Mutational analysis of a nanobody designed against an acyl carrier protein

Target, an acyl carrier protein from Alphaproteobacteria: MAIADVNDILFKLSGIAAEHFGVAGLQLRESTTAADVPGWDSIAHIQLMLRVEEEFGIRFKTVEIGGVQNVGELARRVMDHLRQ

Starting binder, a nanobody (VHH): QVQLQESGGGLVQPGGSLRLSCAASGSSFTIIRMGWYRQVPGKERELVATIARVGLKVFADSARGRFTISRGNAKNTVYLQMNNLKPEDTAVYYCWSRYRSGGIGDTWGQGTQVTVSS

Predicted structure:
């Protein structure tokens, strides 16, 4: 089985999100939700998911794009796709 | 379309090392994830290691601590350093890449044989 470190994924996601939302020094935690980050509305979310796909070289299923409850769930979905 | 060329396979004794290289070529493409899979005859191809555009590395459990992966972005090349090789590492090693060229595509190399035996 392939394994990626969830903390490394969170670190990479933080960089992507900081750039995407224009929030310098943004550090995402597993508990972080869209409500915690300025500018994270439904349109920005879809755009963020596309950027995540490109940066990690993965492809989300359609149901995965809209169903993320927090960053921990997002990181685990990224990890699952990287294992394939 | 993108073509991959592997090199560096061969015969090595247990405990030895090998370094695999894979170069991508083509026109108007960007590598977004690249790495190595391996296959023993009669079994399914399995992931060994990949590296994503963002720099994240993923390893199979069997490879962790023994293998390292690196990328030369300017050359569209990935390297797999395999240390402390074991007989169970014997397989055909395939380079794999996910790339963007208009749309997203996946491509495989032709494979290079690694044999670990006394």
């Amino acid at each position: 089985m392939a394994i990626a470190d969830v903390n490394d994924i969170l670190f990479k996601l933080s960089g992507i999100a900081a750039e995407h939302f224009g929030v310098a020094g943004l550090q995402l935690r597993e508990s972080t939700t869209a409500a915690d980050v300025p500018g994270w509305d439904s349109i920005a979310h879809i755009q963020l998911m596309l950027r995540v796909e490109e940066e990690f070289g993965i492809r989300f299923k359609t149901v995965e794009i809209g169903g993320v409850q927090n960053v921990g769930e997002l990181a685990r979905r990224v990890m699952d796709h990287l294992r394939q | 379309q993108v073509q991959l060329q592997e090199s560096g396979g061969g015969l090595v004794q247990p405990g030895g090392s090998l370094r695999l290289s894979c170069a991508a070529s083509g026109s108007s493409f960007t590598i977004i994830r690249m790495g190595w899979y391996r296959q023993v005859p009669g079994k399914e191809r399995e992931l060994v290691a990949t590296i994503a555009r963002v720099g994240l590395k993923v390893f199979a459990d069997s490879a962790r601590g023994r293998f390292t992966i690196s990328r030369g972005n300017a050359k569209n090349t990935v390297y797999l350093q395999m240390n402390n090789l074991k007989p169970e590492d014997t397989a055909v090693y395939y380079c794999w890449s996910r790339y963007r060229s208009g749309g997203i595509g996946d491509t495989w190399g032709q494979g290079t044989q690694v044999t670990v035996s006394s």

All structures and binding effects described here are computed, and none is measured. Numbering is sequential along each chain and follows no antibody scheme.

The site comprises the target's helical residues E54, E55 and F56, the loop that follows from G57, and parts of both ends of the chain. From the binder's CDR1, R33 hydrogen-bonds to the backbone of target F56 and G57 and lies against G57 and L82, while binder I32 also touches G57. In CDR2, R53 forms a salt bridge with target E54, the backbones of R53 and V54 bond to that of target E55, and A52, V54 and L56 gather around target F56. Binder V58 rests on target L82. In CDR3, R98 hydrogen-bonds to the target G57 backbone, and R100 pairs with target E54. Binder F59 and D61 meet the target's N-terminus, and Y37 its C-terminus.

Each mutant is made from, and compared with, the best design so far, called the parent.

(1) R98L+I104R ranks worse than the parent. Binder L98 still touches target G57 but cannot supply the arginine's hydrogen bond to its backbone. Binder I104 only grazes target R59, whereas R104 bonds to the target I58 backbone and brings a positive charge close to R59. Binder I32 also loses contact with G57. The missing bond and the charge repulsion are both plausible costs, which this mutant cannot separate.

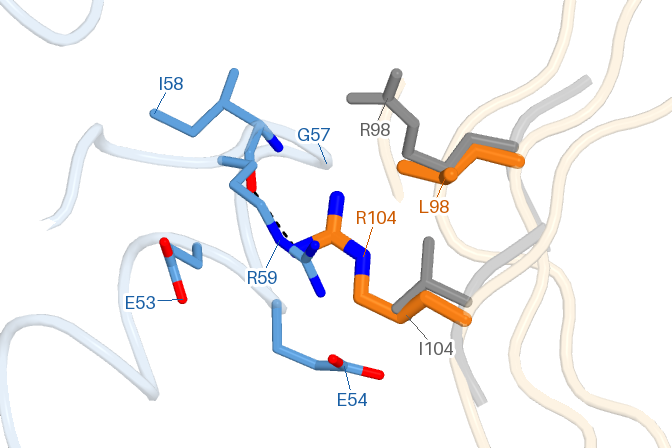
R98L+I104R near target E53, E54, G57, I58 and R59, with old side chains in gray, new ones in orange and target residues in blue. Here and below, any dashes link polar atoms that lie close in one sampled model; the text goes by what most predictions agree on, which may be fewer bonds.

(2) K57I is predicted to weaken binding. In CDR2, K57 has no stable partner, while I57 touches target A2 and makes a main-chain hydrogen bond with target A4. Binder L47 and F59 gain packing against target R83 and I3, respectively. However, binder A52 leaves target F56, and binder R53 loses its salt bridge to E54 and its packing against E55. Gains at the target's termini apparently fail to offset losses at the center.

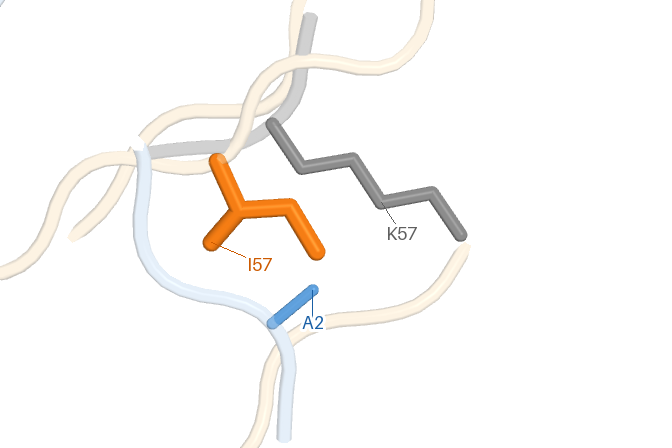
The binder mutation K57I beside target A2.

(3) R33A+R53K scores far below the parent. Alanine removes the CDR1 guanidinium group that bonds to the backbone of target F56 and G57. Lysine keeps the positive charge that faced target E54, but with different geometry. The mutant has no reliable placement on the target, so its new contacts cannot be described.

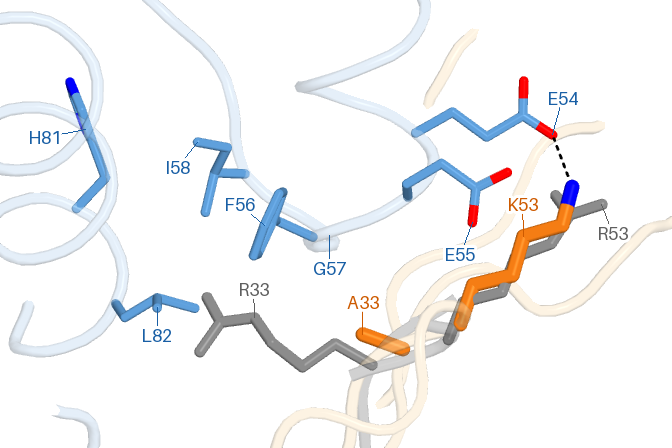
R33A+R53K with target residues E54 to I58, H81 and L82.

(4) R33K alone is predicted to weaken binding greatly, and no dependable binding mode emerges. Positive charge at binder position 33 is therefore not enough. Arginine's flat guanidinium can donate hydrogen bonds to neighboring carbonyls at once, and lysine's compact amine probably cannot span target F56 and G57 in the same way.

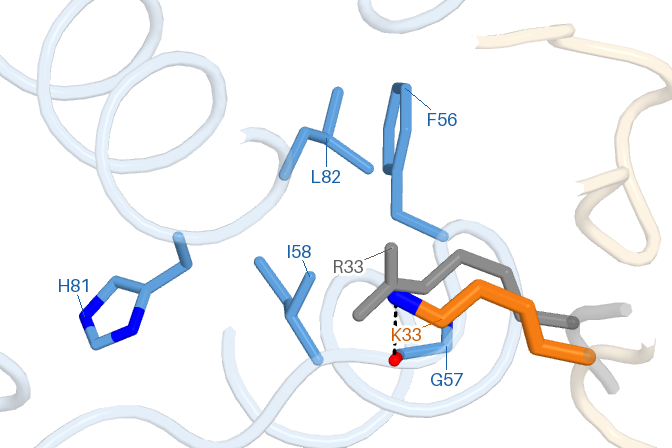
R33K with target F56, G57, I58, H81 and L82.

(5) R33G+V58A underperforms by a wide margin in silico. Glycine deletes the side chain that holds the target's F56 and G57 backbone, and alanine shortens the CDR2 residue resting on target L82. The binder's position becomes uncertain. Given R33K, losing the arginine could explain the result, leaving the effect of V58A unknown.

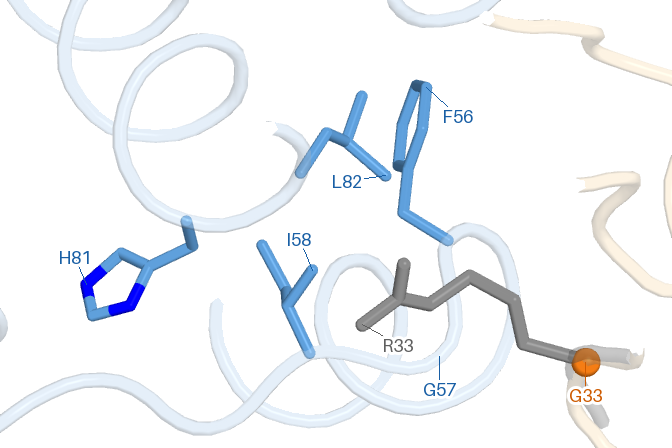
R33G laid onto the parent's pose, near target F56, G57 and L82.

(6) With R33T+R98N, the design ranks far worse. Both parent arginines hydrogen-bond to the backbone of target G57, one from CDR1 and one from CDR3. Threonine and asparagine are polar but much shorter, and are unlikely to reach as far. The prediction settles on no credible arrangement of the two chains.

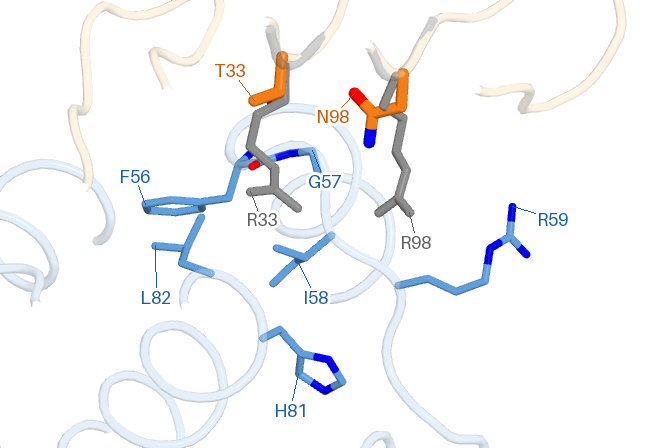
R33T+R98N superposed on the parent's pose, with target F56 to R59, H81 and L82.

(7) R33T+L56N scores far below the parent, again without a trustworthy orientation. Besides losing R33, the binder exchanges a CDR2 leucine that touches target D8 and F56 for a polar amide. An amide should suit the phenyl ring less well, but any such cost is masked by the change at position 33.

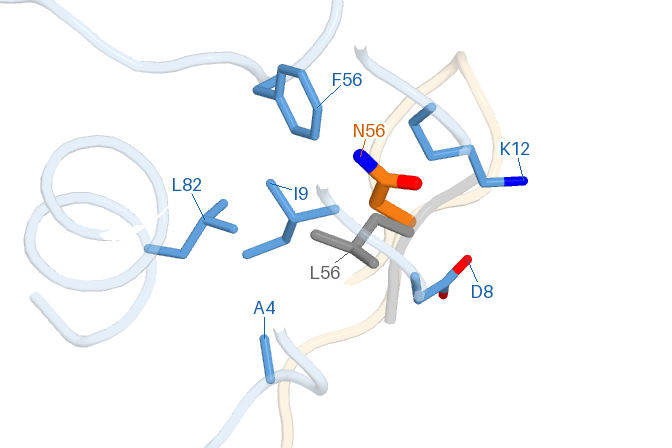
L56N laid onto the parent's pose, among target A4, D8, I9, K12, F56 and L82.

(8) For R33I+R53Y, the predicted loss of binding is large. The isoleucine side chain cannot hydrogen-bond to the target's F56 and G57 backbone, and tyrosine cannot replace the salt bridge to target E54. This reading rests on the parent's contacts, because the mutant cannot be placed with confidence.

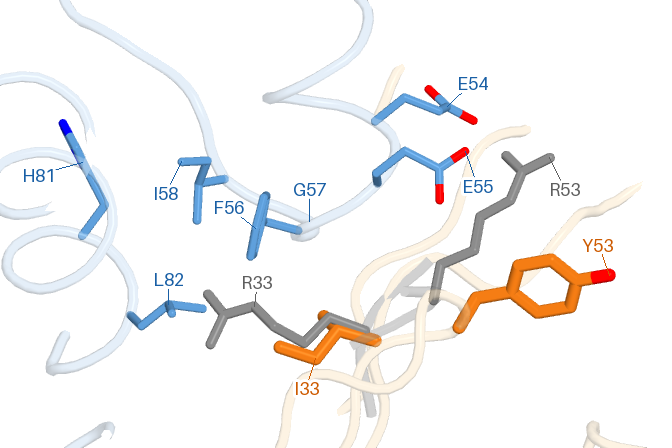
R33I+R53Y superposed on the parent's pose, with target E54 to I58, H81 and L82.

(9) I32L outperforms the parent in silico and is carried forward. This CDR1 side chain exchanges its contact with target G57 for one with target E54. Leucine matches isoleucine in size but branches one carbon farther from the backbone, which may let it lie more comfortably along the glutamate's aliphatic stem.

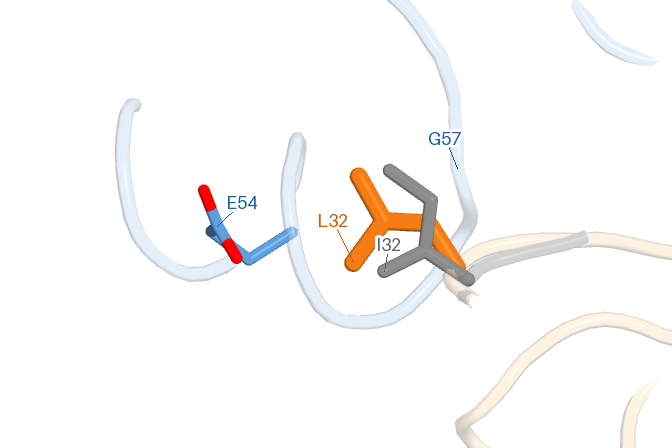
I32L beside target E54 and G57.

(10) L32F ranks far worse than the new parent. Where binder L32 sits against target E54, phenylalanine leaves the complex without a well-defined geometry. Isoleucine and leucine are both accommodated here, so the larger, rigid ring probably does not fit.

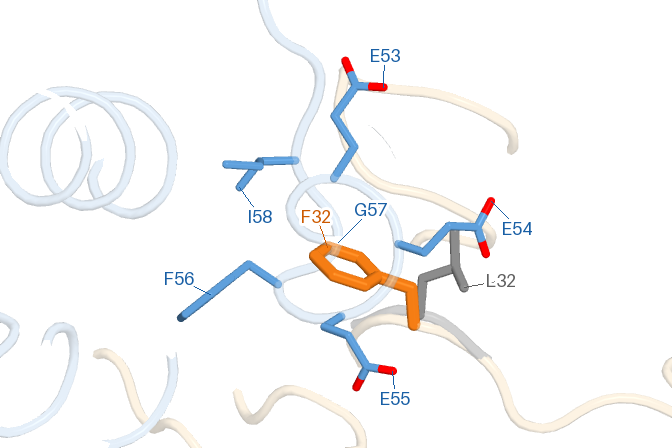
L32F laid onto the parent's pose, alongside target E53 to I58.

(11) R33Q+R53Y is predicted to weaken binding sharply, and no convincing complex forms. Glutamine can donate hydrogen bonds, but it is neutral and shorter than the arginine that reaches target F56 and G57. Tyrosine again removes a positive partner of target E54. A polar residue at position 33 thus rescues this combination no more than isoleucine does.

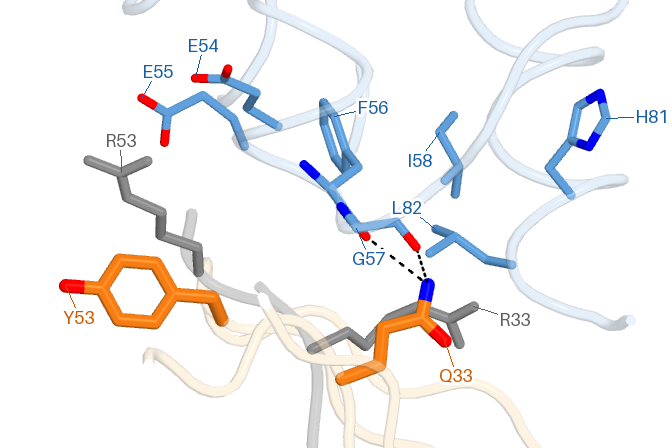
R33Q+R53Y with target E54 to I58, H81 and L82.

(12) V58Y+R98S scores far below the parent. There, binder V58 fits against target A2 and L82, and binder R98 bonds to the target G57 backbone. Tyrosine may crowd the first site, while serine is probably too short for the second. Although R33 is intact, the placement is unreliable, and either mutation could be responsible.

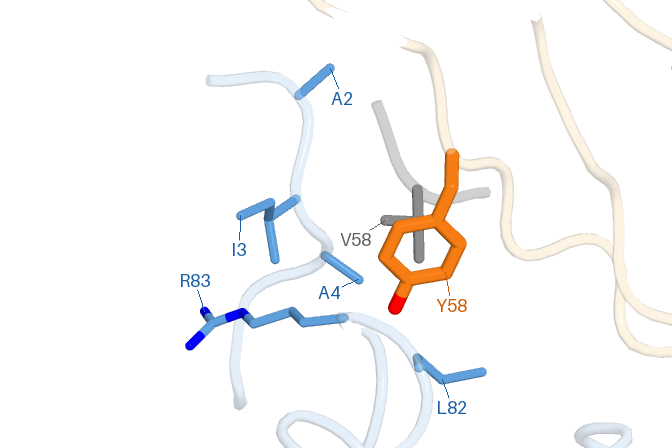
V58Y near target A2, I3, A4, L82 and R83.

(13) V54R+F59Y underperforms heavily in silico, and the binder shifts on the target. Binder R54 touches target E54 and E55 but lacks the valine's packing against target K12 and F56 and its main-chain bond to E55. Binder Y59 touches target A2 instead of bonding to the I3 backbone. Binder L56 and K57 gain contacts at the target's N-terminus, while L32 leaves target E54, A52 leaves target F56, and R53 loses its backbone bond to target E55. A long cationic side chain may be unwelcome beside target K12, although V54R is not tested alone.

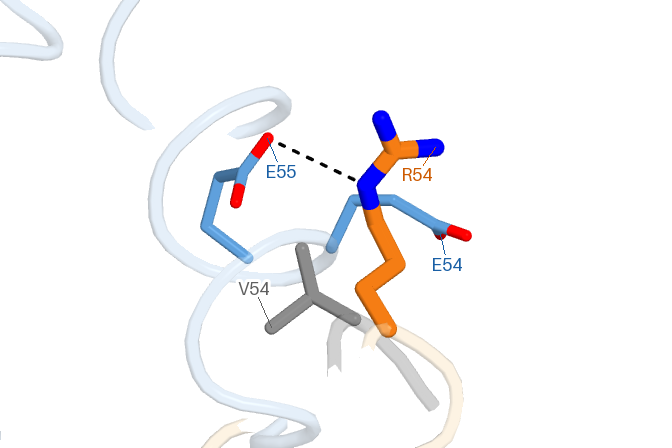
V54R near target E54 and E55, with the parent laid onto the mutant's pose.

(14) L56I+D106E is predicted to strengthen binding, and both mutations join I32L in the parent. Binder L56 touches target D8, I9, F56 and L82; I56 keeps the first three and trades L82 for K12. Framework Y37 gains packing against target Q84. Neither aspartate nor glutamate at CDR3 position 106 contacts the target consistently. A closer fit of isoleucine to the target's first helix is plausible, but an indirect contribution from D106E cannot be excluded.

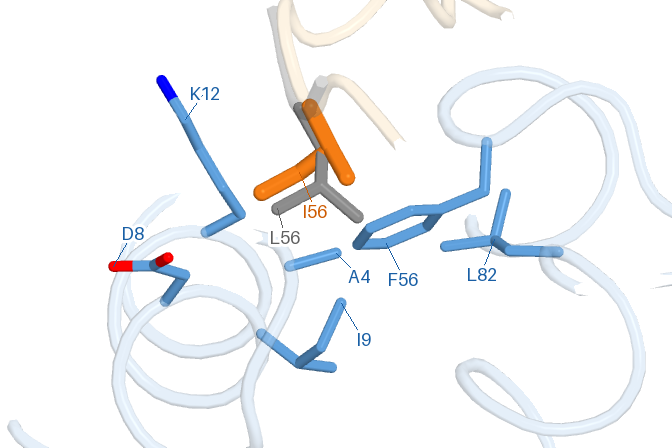
L56I among target A4, D8, I9, K12, F56 and L82.

(15) V58F+I104D ranks worse. Binder F58 retains the contact with target L82 and extends to R83, but binder Y37 loses its packing against target Q84. In CDR3, I104 only brushes target R59, and D104 finds no lasting partner despite its complementary charge. The larger ring may disturb the fit at the target's C-terminus, though the aspartate could also contribute.

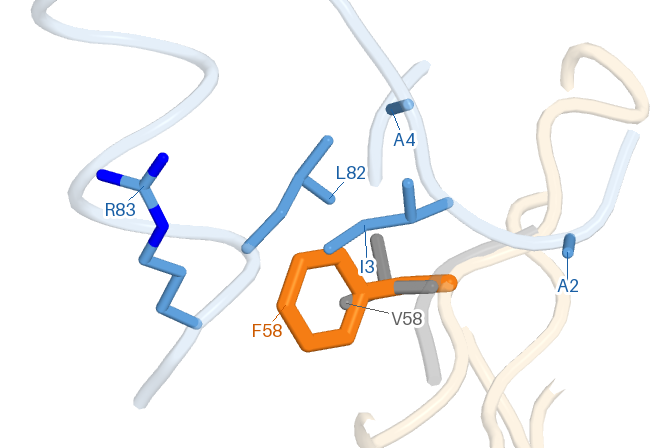
V58F near target A2, I3, A4, L82 and R83.

(16) R98F scores below the parent. The ring settles against target I58, giving up the arginine's packing and hydrogen bond at target G57. This single mutation suggests that nonpolar contact does not replace that bond, consistent with the losses in the double mutants carrying leucine, asparagine or serine here.

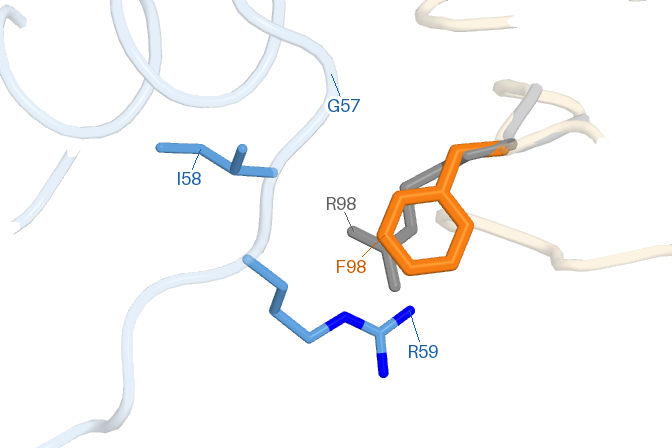
R98F beside target G57, I58 and R59.

The best design overall is mutant 14, carrying I32L+L56I+D106E: QVQLQESGGGLVQPGGSLRLSCAASGSSFTILRMGWYRQVPGKERELVATIARVGIKVFADSARGRFTISRGNAKNTVYLQMNNLKPEDTAVYYCWSRYRSGGIGETWGQGTQVTVSS

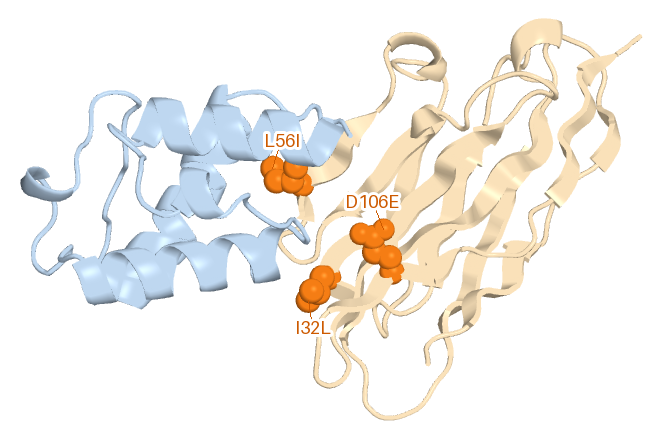
The final complex, with the target in pale blue, the binder in pale orange and side chains that differ from the start as orange spheres.

This design ranks far better than the starting nanobody, and its predicted interface is of moderate confidence.

The predictions favor a binder that offers arginines to the backbone of target F56 and G57 and to the acidic E54. Binder R33 appears especially important: every mutant lacking it ranks far worse, even with lysine. R98 is also preferred for its bond to target G57. Binder R53 and R100 supply the salt bridges to E54, although R53 is never changed alone and R100 is untested.

Around these, the predictions favor modest aliphatic side chains on the binder: leucine at 32 against target E54, and, on evidence from double mutants only, valine at 54 against target K12 and F56, isoleucine at 56 between the target's first helix and F56, and valine at 58 on target L82. They argue against an aromatic ring at 32 or 98 and, less certainly, against extra bulk at 54 or 58 and positive charge beside target R59. Contacts with the target's termini are not favored when they come at the expense of the hold that CDR2 has on target E54, E55 and F56.